User: What surface of the HesB-like protein from Bacilli does this 63-residue minibinder cover?

Target, possibly a single domain of the protein: MKFSVTSEAAQWFIKELDLKPGGAVKIFTKIYGGIPTVYPSFFLGIAPGNKDDESTAKTVVDDITFYIESGNEWIVDNHDLTVEYNGQDVDYRFSD

Starting binder: GPPMTREDLEELKIAFIEVARTVRRLGNLKPAKTFYKKVKEDFDLTDDQEKEFLDFMDEVLNQ

The two are predicted to dock like this:
């Protein structure tokens, strides 16, 4: 799977962002701060999203839509991204 | 965004060298397009700064 979110991570987002059923989380790129990626000079940002936004990297978990912003999906062209919960925080794990 | 300083411009040029390596590794310009879009969103560039940055990107991408 190119882009995935675990149920535990989805539940974390629901709590932290006070999401309702049918809500959405947008993952986007930043060039400052944020979550490191496997690509130097690029980081991830997180924001509330819109479930109807187009994206080639989109999944629904626990009735929340998670997606990589259109134009930024190249970050998962050669690596899979798994969004997980480690018991304290959400981890953004890139893998081959 | 805020006006771009000389320091910002030089730091972004250094960052773009890595972006260009990613372009070569992936075989497409999407990382460069993403990077430039974010620079333009995050900073207010003068026409001279924009020209300088575009010329630098072109030079690095064609090496």
């Amino acid at each position: 799977m190119k882009f995935s979110v675990t149920s535990e991570a989805a539940q974390w987002f629901i709590k932290e962002l006070d999401l309702k059923p049918g809500g959405a989380v947008k993952i986007f790129t930043k060039i400052y701060g944020g979550i490191p990626t496997v690509y130097p000079s690029f980081f991830l940002g997180i924001a509330p999203g819109n479930k109807d936004d187009e994206s080639t990297a989109k999944t629904v978990v626990d009735d929340i839509t998670f997606y990589i912003e259109s134009g930024n999906e190249w970050i998962v062209d050669n690596h899979d991204l798994t969004v997980e919960y480690n018991g304290q925080d959400v981890d953004y794990r890139f893998s081959d | 965004g805020p006006p771009m300083t000389r320091e910002d411009l030089e730091e972004l040029k250094i960052a773009f060298i890595e972006v260009a390596r990613t372009v070569r590794r992936l075989g497409n310009l999407k990382p460069a397009k993403t990077f430039y879009k974010k620079v333009k969103e995050d900073f207010d560039l003068t026409d001279d700064q924009e020209k300088e940055f575009l010329d630098f990107m072109d030079e690095v991408l064609n090496q």

Model: It covers a patch made largely of loops and rich in aromatic side chains. The binder's first helix lies along target Tyr39, Pro40, Ser41 and Phe42 and reaches Trp74 and Asn78. Its second helix crosses target Trp74, Phe42, Ile31 and the strand residue Thr29. All structures and outcomes here are computed, with each effect judged by how a predicted interface scores and nothing measured in a lab.

User: What does Phe35Leu/Asp42Glu do to the starting binder?

Model: Predicted affinity decreases sharply. Both mutations lie in the second helix. Binder Leu35 still meets target Ile31 and Phe42, as the phenylalanine does, and binder Glu42 rests against target Ile31 and Tyr32, which the aspartate only grazes. Leucine may fill the space less well than an aromatic ring, but this candidate cannot separate the two mutations.

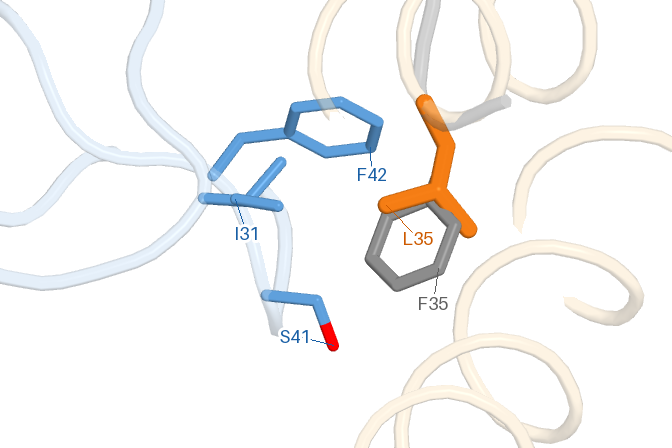
Phe35Leu is shown near target Ile31, Ser41 and Phe42, with the old side chain gray, the new one orange and target residues blue. Dashes in these pictures mark polar contacts in a single prediction; the description keeps to bonds found in a majority of the models.

User: How about Pro31Ile?

Model: This candidate is inferior to the start by the score. In the binder's second helix, isoleucine keeps proline's contacts with target Phe42 and Trp74. However, binder Leu26 loses its hold on target Tyr39, Trp74 and Asn78, which suggests that the branched side chain disturbs a neighbor's fit.

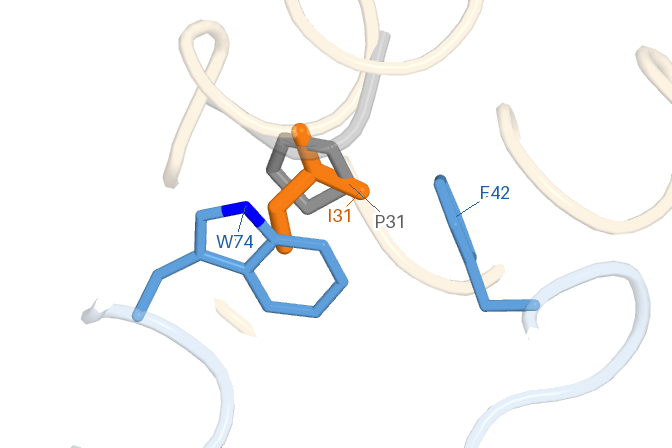
Binder Pro31Ile is shown beside target Phe42 and Trp74.

User: And Ala15Gln, in the first helix?

Model: Predicted affinity is essentially unchanged. Binder Gln15 keeps alanine's backbone hydrogen bond to target Ser41 and adds a hydrogen bond to the backbone of target Ile31, while binder Asp42 settles against target Tyr32. The new bond may only repay the cost of taking polar groups out of water. The mutation is not kept.

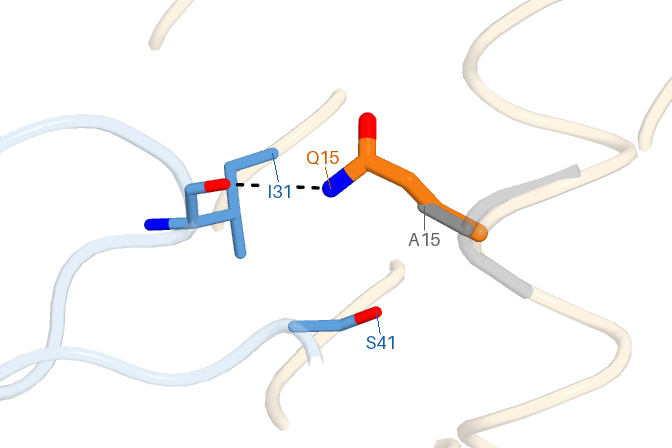
Ala15Gln is shown with target Ile31 and Ser41.

User: What happens with Thr34Val?

Model: Predicted affinity decreases. Thr34, in the binder's second helix, sits against target Phe42 and Trp74 and hydrogen bonds to the tryptophan. Valine has a similar shape but no hydroxyl, so it loses that bond and only brushes these rings and target Thr29, Gly71 and Asn72. The hydroxyl probably helps seat the helix.

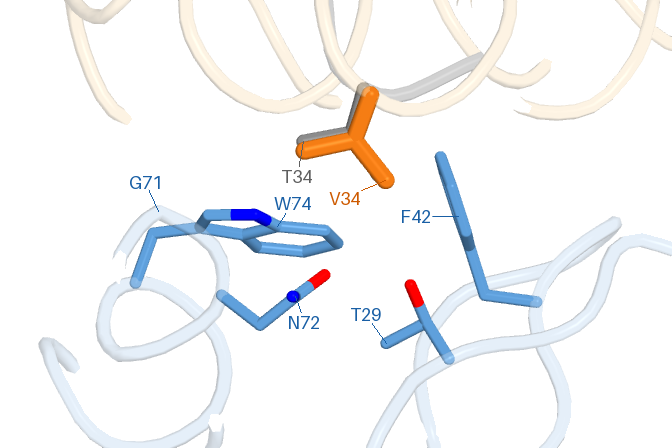
Thr34Val is shown among target Thr29, Phe42, Gly71, Asn72 and Trp74.

User: How does Glu18Trp fare?

Model: It is far inferior by the score. Glu18, in the binder's first helix, lies against target Pro40. With tryptophan, the prediction cannot place the binder reliably, so there are no new contacts to interpret. The large ring may not fit beside this target loop.

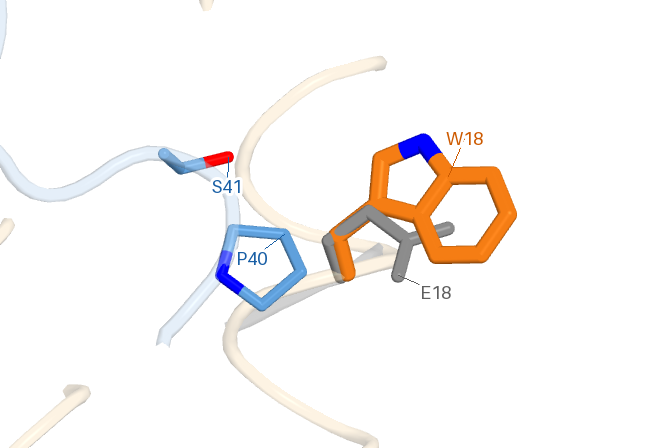
Glu18Trp is overlaid on the earlier design's pose, beside target Pro40 and Ser41.

User: What about Phe35Lys?

Model: Predicted affinity decreases greatly. Binder Phe35 nestles against target Ile31 and Phe42, whereas the lysine candidate has no dependable binding arrangement. Burying a charge against these nonpolar residues is likely costly. Together with the leucine candidate, this suggests that the ring itself matters.

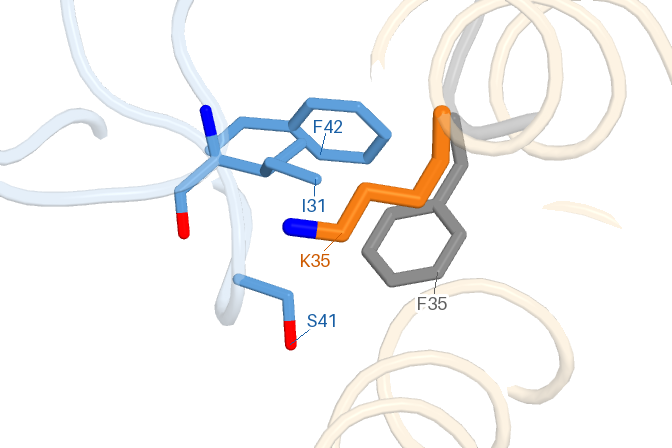
Phe35Lys is overlaid on the earlier design's pose, with target Ile31, Ser41 and Phe42.

User: What comes of Thr22Val/Pro31Leu?

Model: By the score, the pair is far inferior to the start. Originally, Thr22 in the binder's first helix touches target Tyr39, and binder Pro31 touches target Phe42 and Trp74. After the mutations, the binder's placement is too uncertain for contacts to explain the loss, and either change could be responsible.

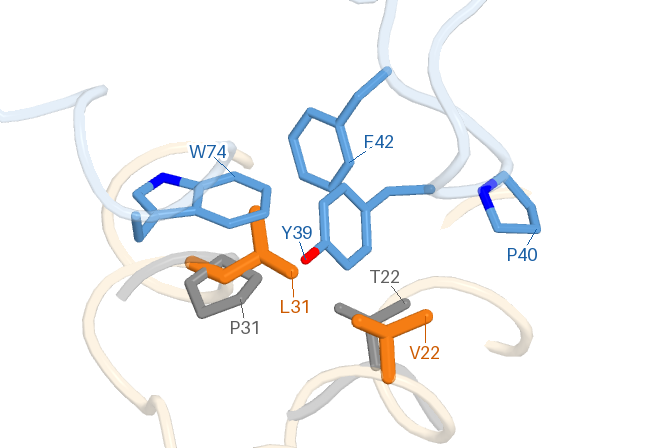
Thr22Val/Pro31Leu is overlaid on the earlier design's pose, near target Tyr39, Pro40, Phe42 and Trp74.

User: And Pro31Phe alone?

Model: There is a large decrease in predicted affinity. An aromatic ring might seem a natural partner for target Phe42 and Trp74, but no trustworthy complex emerges. The compact proline plausibly occupies a space too tight for phenylalanine.

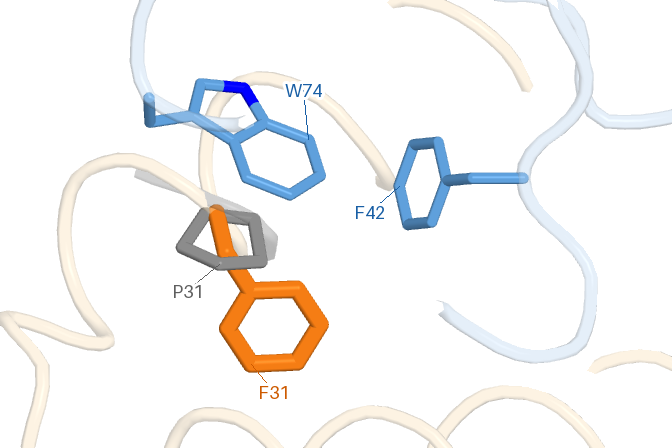
Pro31Phe is shown with target Phe42 and Trp74.

User: What does Ala15Lys do?

Model: Predicted affinity increases, making this the best design so far. Binder Lys15 retains the backbone hydrogen bond to target Ser41 and also reaches target Tyr32. Lysine's long hydrocarbon stem and positive tip both suit an aromatic ring, which may explain its edge over alanine and glutamine, neither of which makes that contact.

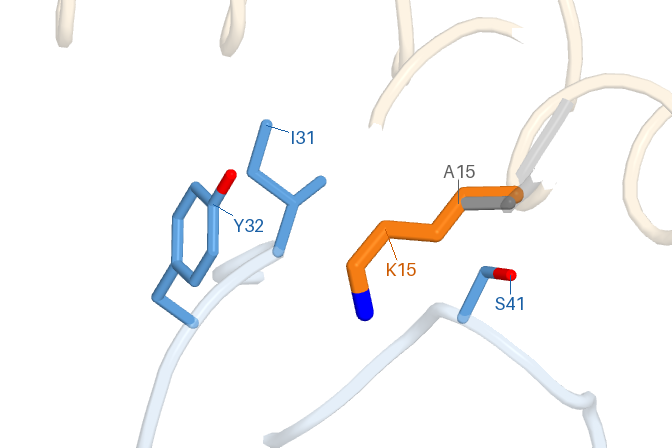
Ala15Lys is shown near target Ile31, Tyr32 and Ser41.

User: With Lys15 kept in the binder, how does Glu18Gln/Phe35Asn compare?

Model: Predicted affinity decreases steeply. Binder Gln18 touches target Ser41 as well as Pro40. Binder Asn35 still meets target Ile31 and Phe42 and adds a hydrogen bond to target Thr29, but binder Lys15 loses its backbone bond to target Ser41. A small polar residue is probably a poor substitute for the ring, in line with the other replacements of binder Phe35, though Glu18Gln may contribute. Neither mutation is kept.

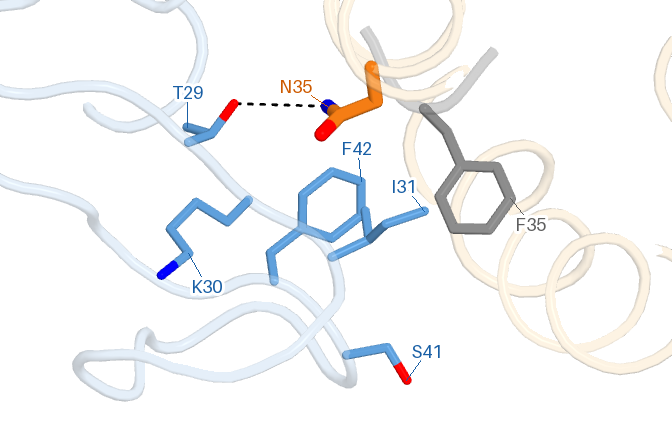
Phe35Asn is shown among target Thr29, Lys30, Ile31, Ser41 and Phe42.

User: What about Lys38Leu?

Model: This candidate is superior by the score and becomes the best design so far. Lys38, in the binder's second helix, hydrogen bonds to the backbone of target Thr29 and touches target Ile31. Leucine gives up the bond and fits against target Thr29, Lys30 and Ile31. Nonpolar packing seems worth more here, and removing a positive charge near target Lys30 may also help.

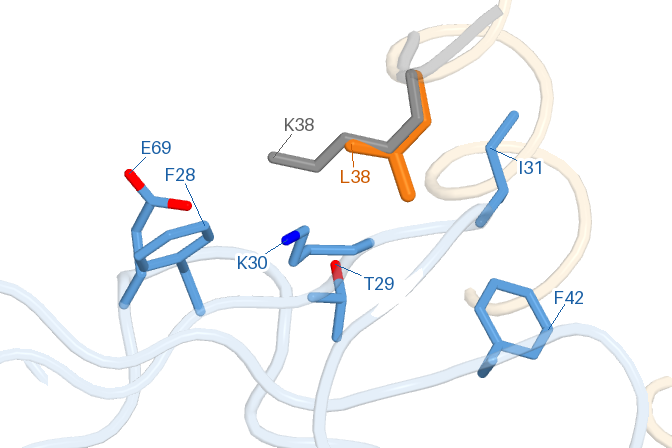
Lys38Leu is shown with target Phe28, Thr29, Lys30, Ile31, Phe42 and Glu69.

User: What does Pro31Ile do in the binder carrying Lys15 and Leu38?

Model: Predicted affinity decreases again, so proline stays. The isoleucine preserves contact with target Phe42 and Trp74, and binder Leu38 now reaches that phenylalanine. But binder Lys15 loses its backbone bond to target Ser41, and binder Leu26 parts from target Trp74 and Asn78. As before, the cost appears to fall on other binder positions.

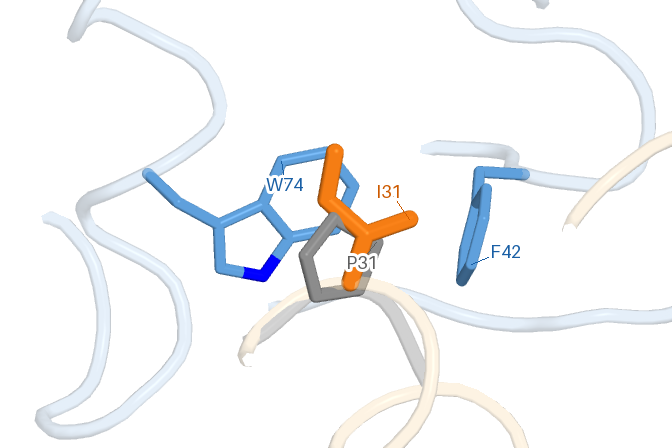
Binder Pro31Ile is shown next to target Phe42 and Trp74.

User: How does Thr22Ser/Leu26Glu turn out?

Model: Predicted affinity increases, and both first-helix mutations join the best design so far. Binder Ser22 touches target Tyr39, as threonine does. Binder Glu26 gives up leucine's contact with target Trp74 but stays against target Tyr39 and Asn78, hydrogen bonding to them and to target His79. Elsewhere, binder Leu38 gains contact with target Phe42, and binder Glu18 leaves target Pro40. A carboxylate plausibly suits this polar edge, which offers hydrogen bond donors, although neither mutation is tested alone.

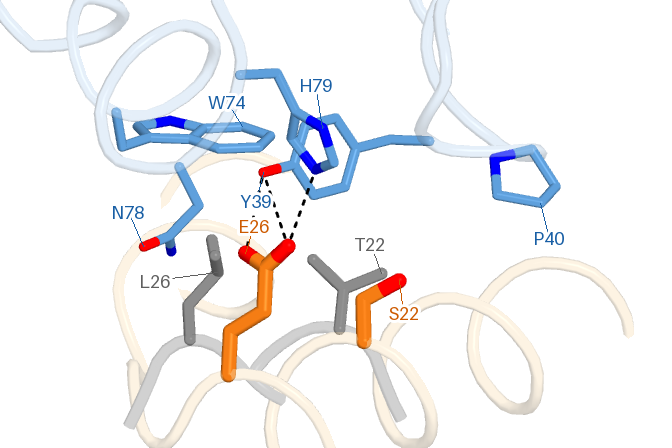
Thr22Ser/Leu26Glu is shown with target Tyr39, Pro40, Trp74, Asn78 and His79.

User: From there, what about Pro31Ile/Asp48Glu?

Model: The candidate is about level by the score and is not kept. The isoleucine adds target Tyr39 to proline's partners, Phe42 and Trp74. Position 48, in the binder's third helix, has no persistent target contact with either side chain. Binder Lys15 and Glu18 gain packing against target Ser41 and Pro40 respectively, while binder Ser22 loses target Tyr39. Isoleucine may be easier to accommodate now that binder Leu26 is gone.

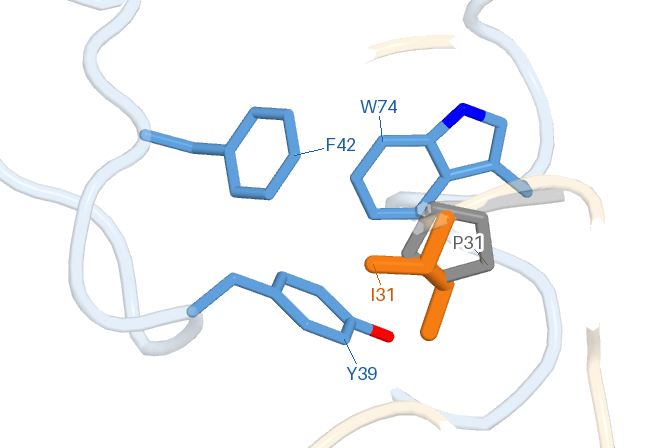
Binder Pro31Ile is shown with target Tyr39, Phe42 and Trp74.

User: And Pro31Ile/Asp42Glu?

Model: Predicted affinity holds about steady, so the best design so far stands. Isoleucine meets target Phe42 and Trp74 as proline does, and binder Glu42 leans on target Tyr32, where aspartate only skims target Ile31 and Tyr32. Binder Glu18 regains target Pro40, but binder Leu12 and Ser22 lose target Tyr32 and Tyr39 respectively. These gains and losses may cancel.

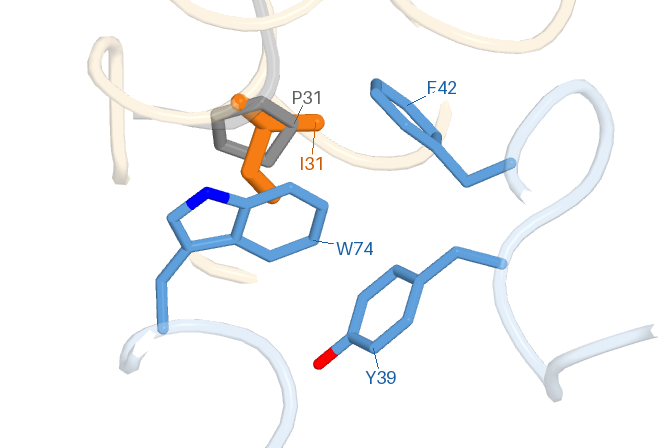
Binder Pro31Ile is shown beside target Tyr39, Phe42 and Trp74.

User: What does Asp42Glu do by itself?

Model: It makes no appreciable difference to predicted affinity and is left out. The longer side chain again turns a glancing approach into contact with target Tyr32, apparently to little benefit. This suggests that Pro31Ile is also roughly neutral in the preceding pair.

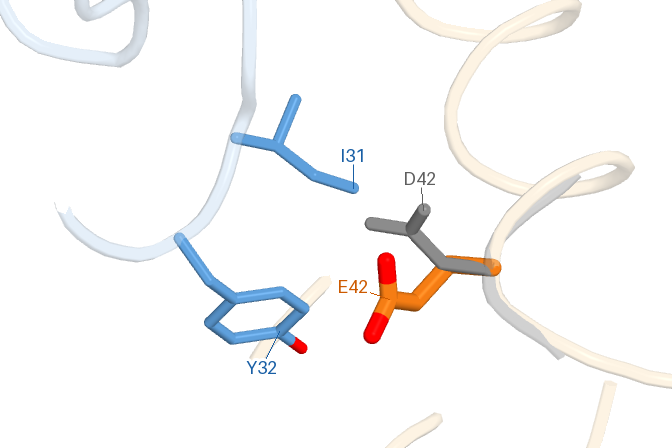
Binder Asp42Glu is shown near target Ile31 and Tyr32.

User: How about Phe53Leu?

Model: By the score, it roughly ties with the best design so far and is not adopted. Neither side chain at this position in the binder's third helix makes lasting contact with the target, which probably explains the lack of effect.

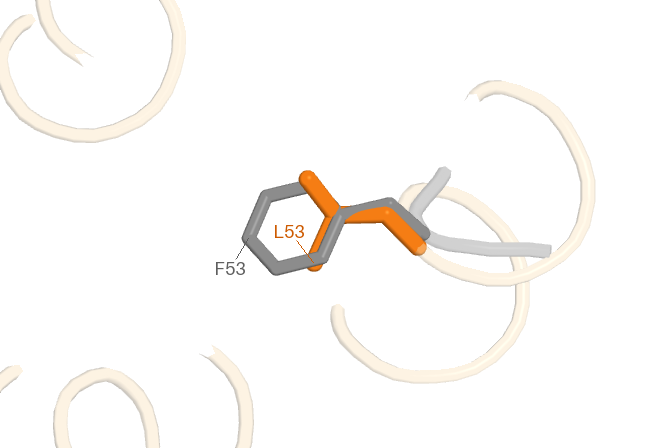
Phe53Leu is shown with no target residue close enough to be drawn.

User: Which design is best overall?

Model: It is the one carrying Ala15Lys/Thr22Ser/Leu26Glu/Lys38Leu. It is far superior to the start by the score, and its interface is predicted with confidence.

Its sequence is: GPPMTREDLEELKIKFIEVARSVRREGNLKPAKTFYKLVKEDFDLTDDQEKEFLDFMDEVLNQ

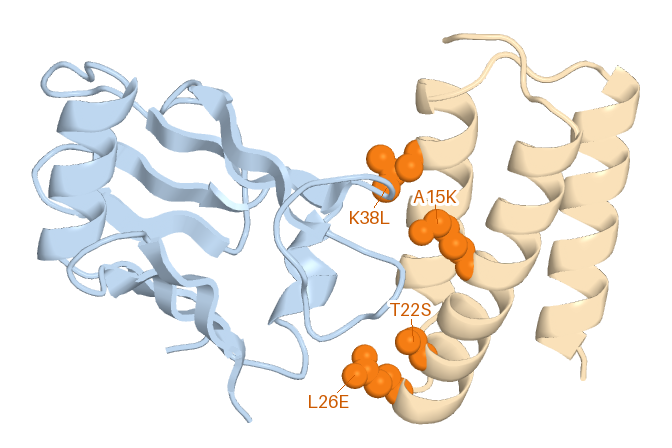
The whole final complex is shown with the target pale blue, the binder pale orange and the side chains that differ from the start as orange spheres.

User: What does this target want from a binder?

Model: The predictions favor a closely fitted nonpolar center over target Ile31, Phe42 and Trp74. The binder supplies it with Val19, a compact Pro31, an aromatic Phe35 and an aliphatic Leu38, while its Lys30 lies against the tryptophan and its Thr34 hydrogen bonds to it. On one flank, they favor lysine at binder position 15, which joins binder Glu11, Leu12 and Phe43 around target Tyr32. On the other, they favor binder Ser22 and Glu26 as a pair, with the glutamate hydrogen bonding to target Tyr39, Asn78 and His79.

In the binder, the predictions argue against replacing the ring at 35, removing the hydroxyl at 34, or placing a bulky aromatic at 18 or 31. Isoleucine at 31 is tolerated only in candidates carrying Ser22 and Glu26, and brings no gain even there. Added contacts alone do not reliably raise predicted affinity, so the favored approach is to preserve the center and match each surrounding side chain to the chemistry it faces.